Client: The target is the CdiI C-terminal domain-containing protein from Dependentiae bacterium: MNKIYIEVIREEIVVFEGVPCARGKITIGDFDERFGIALEYWTLEDYKRQWRDGLERINTHDKSCFVTYVQDPEKSPFLNWWNLYKVGNKIIIRNQILFAHLYSNKIGDKRFTPNNCYDFLDERIMPEPDEPMPAEWIIDLE

The starting nanobody, numbered sequentially: QVQLVESGGGLVQAGGSLRLSCAASGSISSSRYMGWYRQAPGKQRELVAAINYNGDTYYADSVKGRFTLSRDNAKNTVYLQMNSLKPEDTAVYYCNVLGNGDYWGQGTQVTVSS

Consultant: All structures and binding outcomes here are computed predictions rather than measurements.

Client: Would swapping the starting baseline for the D56T variant improve our hit?

Consultant: No, it is a predicted setback. D56, in the binder's CDR2 loop, rests against target F99 and L102. With threonine the complex has no reliable pose, so the cause is unclear.

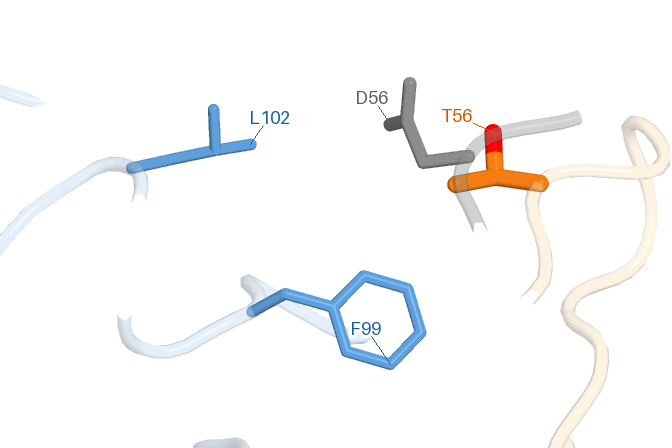
D56T near target F99 and L102, with the old side chain gray, the new one orange and target residues blue. Each close-up shows one of several predicted models, with close polar atoms joined by dashes; a bond that most other predictions lack is treated as absent in the text.

Client: Does binding rise after D56L?

Consultant: No, predicted binding falls. Leucine finds no lasting contact, the binder shifts, and its A50 and N52 leave target F99. A hydrophobic neighborhood apparently does not guarantee that a hydrophobic side chain fits.

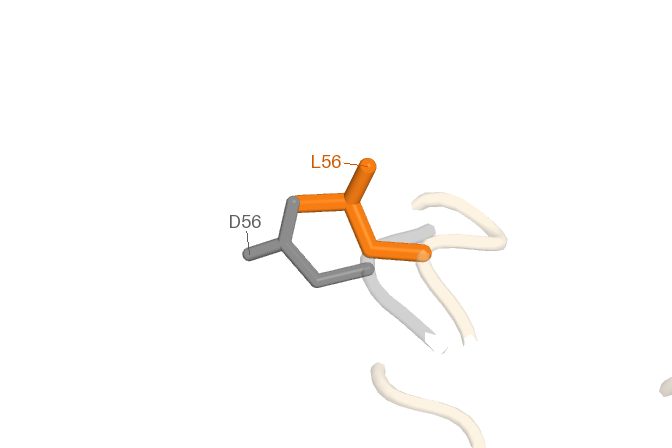
D56L, with the old binder overlaid on the new pose and no target residue close enough to draw.

Client: Does D56S weaken the interaction?

Consultant: No, the modelled interaction is essentially unaffected. Serine keeps target F99 but loses L102, suggesting that a small polar residue suffices without the charge. The baseline keeps D56.

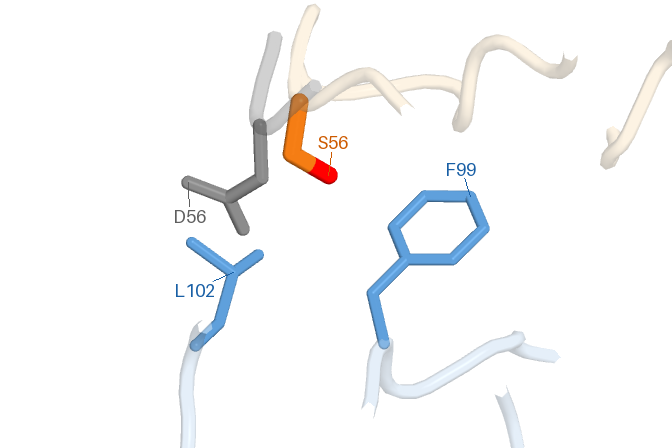
D56S beside target F99 and L102.

Client: Would the N52R variant be an improvement?

Consultant: No, it is a large predicted setback. N52, in CDR2, hydrogen-bonds to the backbone of target I97 and lies against F99. Arginine yields no trustworthy pose, perhaps because it is too long for that space.

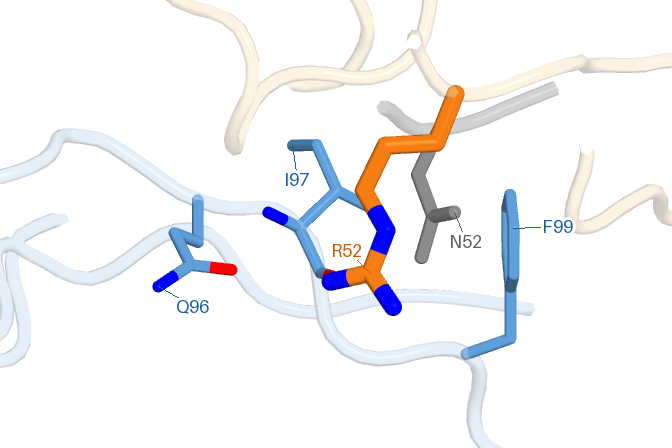
The N52R variant overlaid on the earlier pose, near target Q96, I97 and F99.

Client: Does T57S raise binding?

Consultant: No, computed binding stays flat. This CDR2 position loses its backbone hydrogen bond to target H101, and binder N52 loses its bond to target I97. Neither seems decisive alone, and T57 stays.

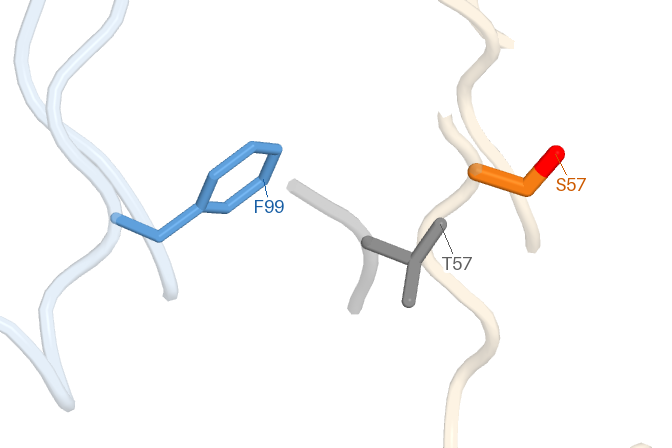
T57S near target F99.

Client: Is the interaction weaker with Y33N?

Consultant: No, it is predicted to tighten greatly. In CDR1, tyrosine packs against target Q96 and I97. Asparagine keeps both contacts and adds hydrogen bonds to the backbone and side chain of target N95. Its short amide can donate and accept bonds, which probably suits this polar stretch of strand.

Binder R32, Y53 and N100 also gain contacts with target W137, Q96 and E33, respectively, although binder R45 loses its salt bridge to target E17 and Y53 gives up target P127 and P132. This variant becomes the baseline.

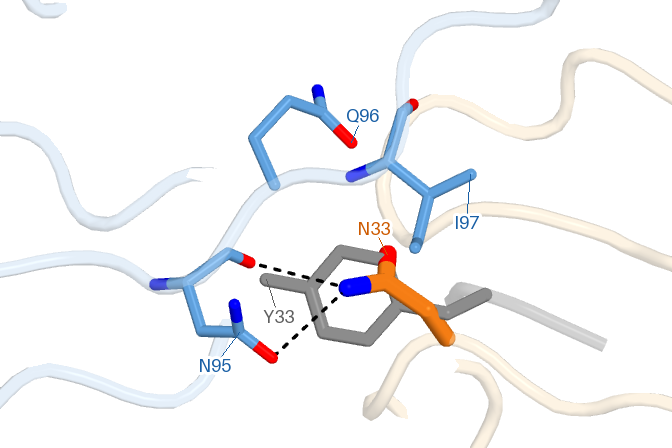
Y33N beside target N95, Q96 and I97.

Client: Would adding Y58K improve on that?

Consultant: No, the prediction is far worse. The CDR2 tyrosine lies against target P77 and F99. Lysine keeps F99 and hydrogen-bonds to target H101, but loses P77. A flexible, charged chain is probably a poor substitute for a broad ring here.

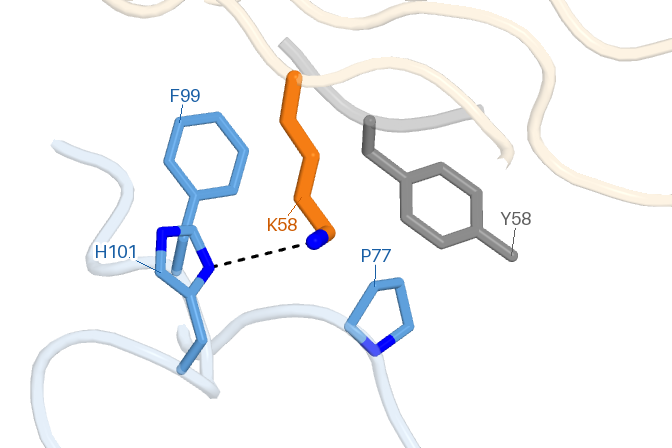
Y58K among target P77, F99 and H101.

Client: Does binding go up with R32K?

Consultant: No, predicted binding falls sharply. R32, in CDR1, forms a salt bridge with target E33, hydrogen-bonds to N95 and packs against A135 and W137. Lysine instead meets target E131 and P132 in a shifted pose. Charge alone seems insufficient: arginine's flat, branched tip can serve several partners at once.

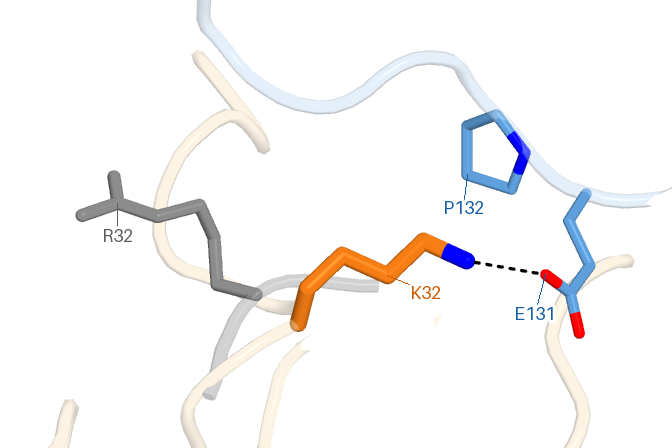
R32K near target E131 and P132, with the old binder overlaid on the new pose.

Client: Does N52H weaken the interaction?

Consultant: Yes, the modelled interaction weakens. Histidine still touches target I97 but loses the bond to its backbone and the contact with F99. Binder A50 also leaves F99, so the ring may disturb the local fit.

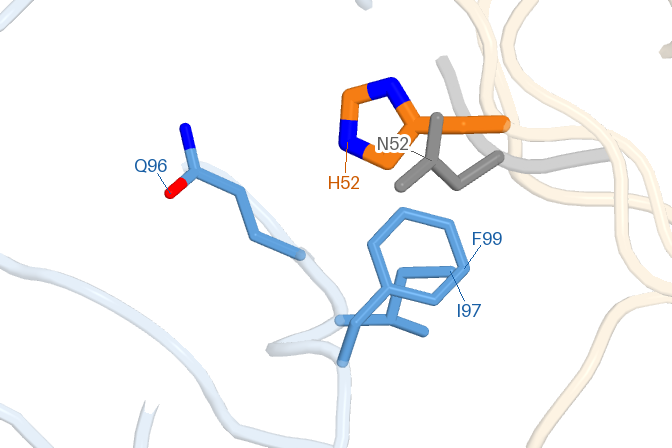
N52H beside target Q96, I97 and F99.

Client: Would the T57A variant serve us better?

Consultant: No, it is predicted to be a lateral change. In this baseline, threonine only grazes target F99 and H101, and alanine does likewise. As with serine, the side chain seems to matter little.

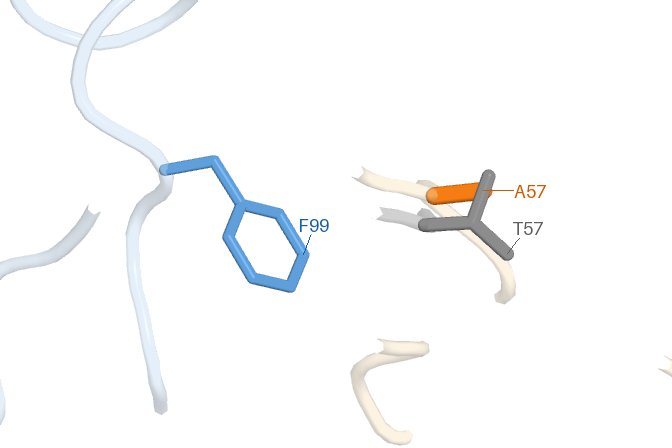
T57A near target F99.

Client: Does L98F increase binding?

Consultant: No, predicted binding stays level. Both residues at this CDR3 position pack against target F78 and I97, while binder L47 loses F78 in the variant. Either hydrophobic shape appears to serve, and L98 stays.

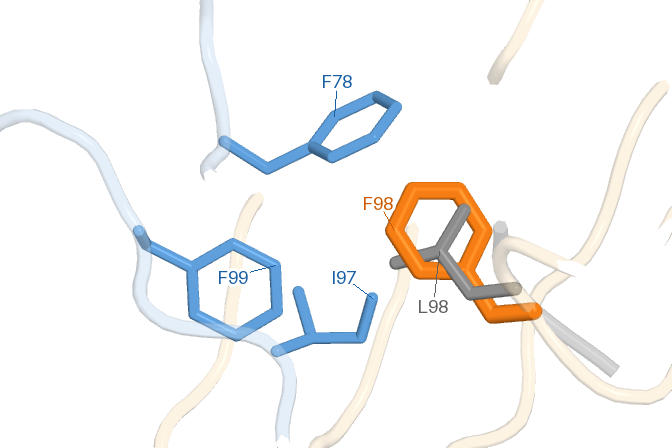
L98F among target F78, I97 and F99.

Client: Does N52Q loosen the interaction?

Consultant: Yes, it is predicted to weaken. Glutamine retains the bond to the target's I97 backbone and the packing on I97 and F99, so the contacts do not explain the drop. All three replacements are larger than asparagine, which hints at limited room.

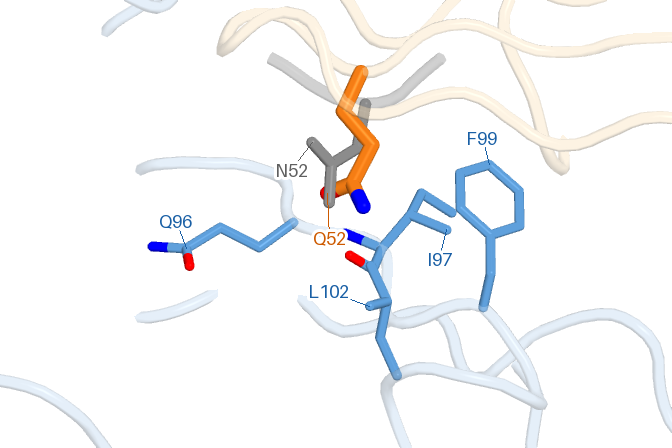
N52Q near target Q96, I97, F99 and L102.

Client: Would switching to the S31A variant help?

Consultant: No, the prediction is about the same. This CDR1 serine merely brushes target M133, P134 and A135, and alanine brushes only M133. The hydroxyl appears dispensable, but the baseline is unchanged.

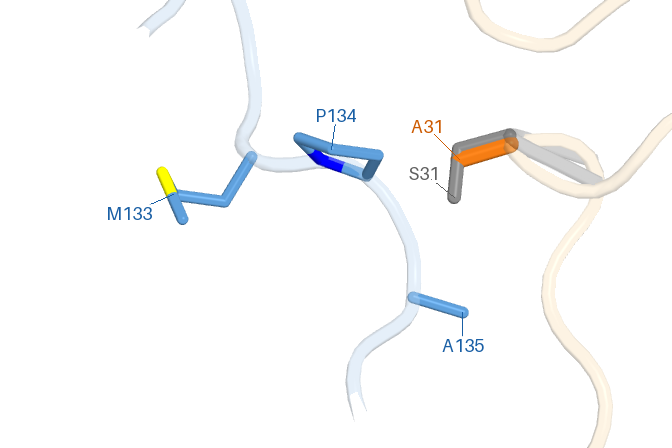
S31A beside target M133, P134 and A135.

Client: Does binding rise with D56L, now that the baseline carries Y33N?

Consultant: No, computed binding falls again. Leucine touches target F99 this time but lacks aspartate's contact with L102. Serine lost that contact without penalty, so leucine's branched, nonpolar shape may be the problem.

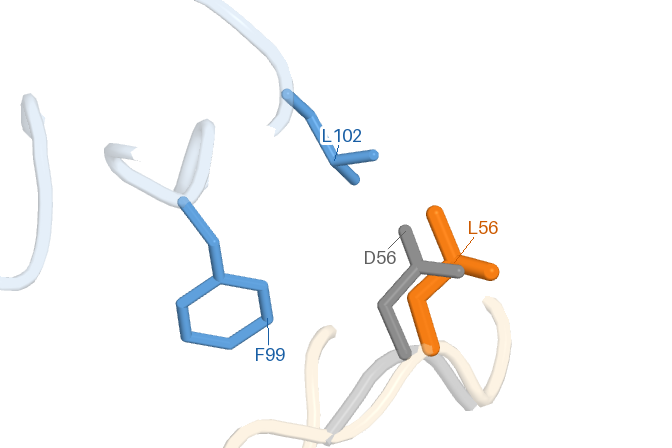
D56L beside target F99 and L102.

Client: Does D102W weaken the interaction?

Consultant: No, the predicted strength hardly changes. The CDR3 aspartate forms salt bridges with target R23 and R34, whereas tryptophan packs against target F16 and R23. The new packing may offset the lost charge pairing. D102 stays.

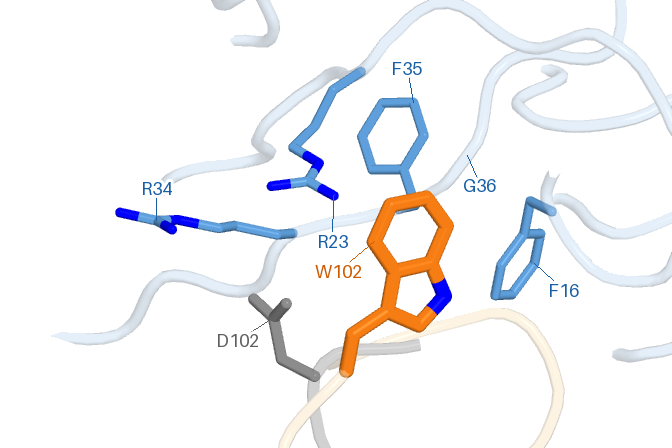
D102W among target F16, R23, R34, F35 and G36.

Client: Would the N33L variant improve our hit?

Consultant: No, it is a major predicted setback. Leucine keeps only target I97, losing Q96 and both hydrogen bonds to N95. The pose shifts, and binder R32 and N100 lose their packing on target W137 and E33. Since leucine is close to asparagine in size, the advantage over tyrosine probably comes from the amide's bonding as well as any space saved.

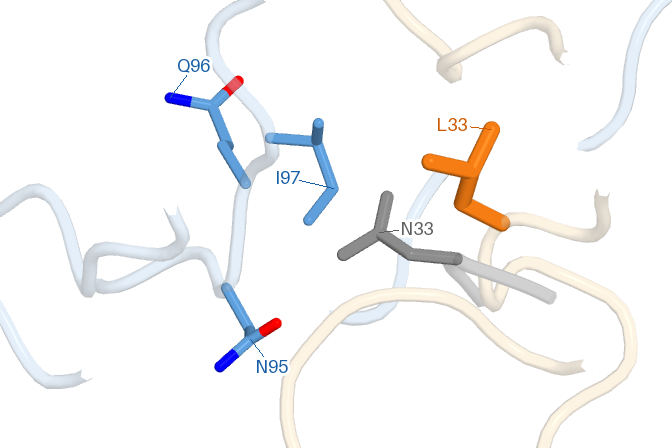
N33L beside target N95, Q96 and I97.

Client: Does binding rise after M34I?

Consultant: Yes, predicted binding rises, and this variant becomes the baseline. Neither residue at this CDR1 position makes a lasting target contact, so contacts do not explain the gain. The position usually faces a nanobody's core, where isoleucine might steady the loop carrying R32 and N33.

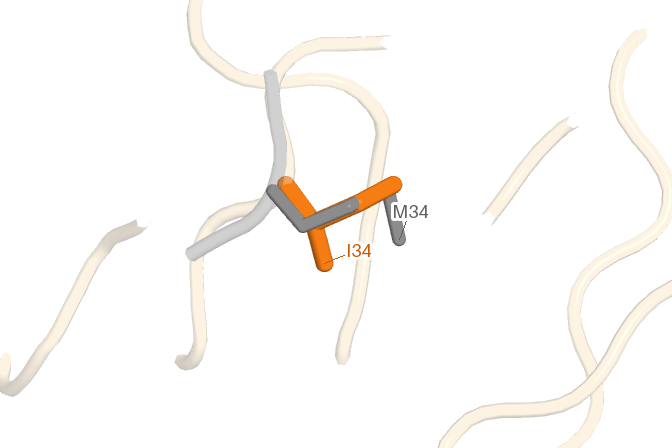
M34I, with no target residue close enough to draw.

Client: Which design is best overall?

Consultant: The one carrying Y33N and M34I. Its modelled interface is confident, and it is predicted to bind far better than the start: QVQLVESGGGLVQAGGSLRLSCAASGSISSSRNIGWYRQAPGKQRELVAAINYNGDTYYADSVKGRFTLSRDNAKNTVYLQMNSLKPEDTAVYYCNVLGNGDYWGQGTQVTVSS

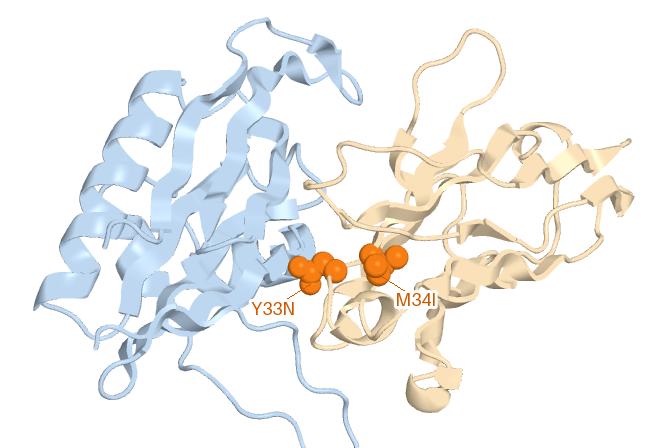
The final complex, with the target pale blue, the binder pale orange and side chains that differ from the start as orange spheres.

Client: What does this target want from a binder?

Consultant: The predictions favor a polar network around target N95 and E33. On the binder, that means arginine at 32 and asparagine at 33, with isoleucine next door at 34. Binder N100 also bonds to both target residues, though no variant tests it.

They also favor covering the hydrophobic patch of target P77, F78, I97 and F99. The binder does this with tyrosine at 58 and leucine or phenylalanine at 98, alongside a compact asparagine at 52 and aspartate at 56, where serine is tolerated in the starting design. Binder positions 31 and 57 accept alanine, and 102 can trade salt bridges for aromatic packing.

The predictions argue against lysine at 32 or 58, tyrosine or leucine at 33, larger residues at 52, and threonine or leucine at 56.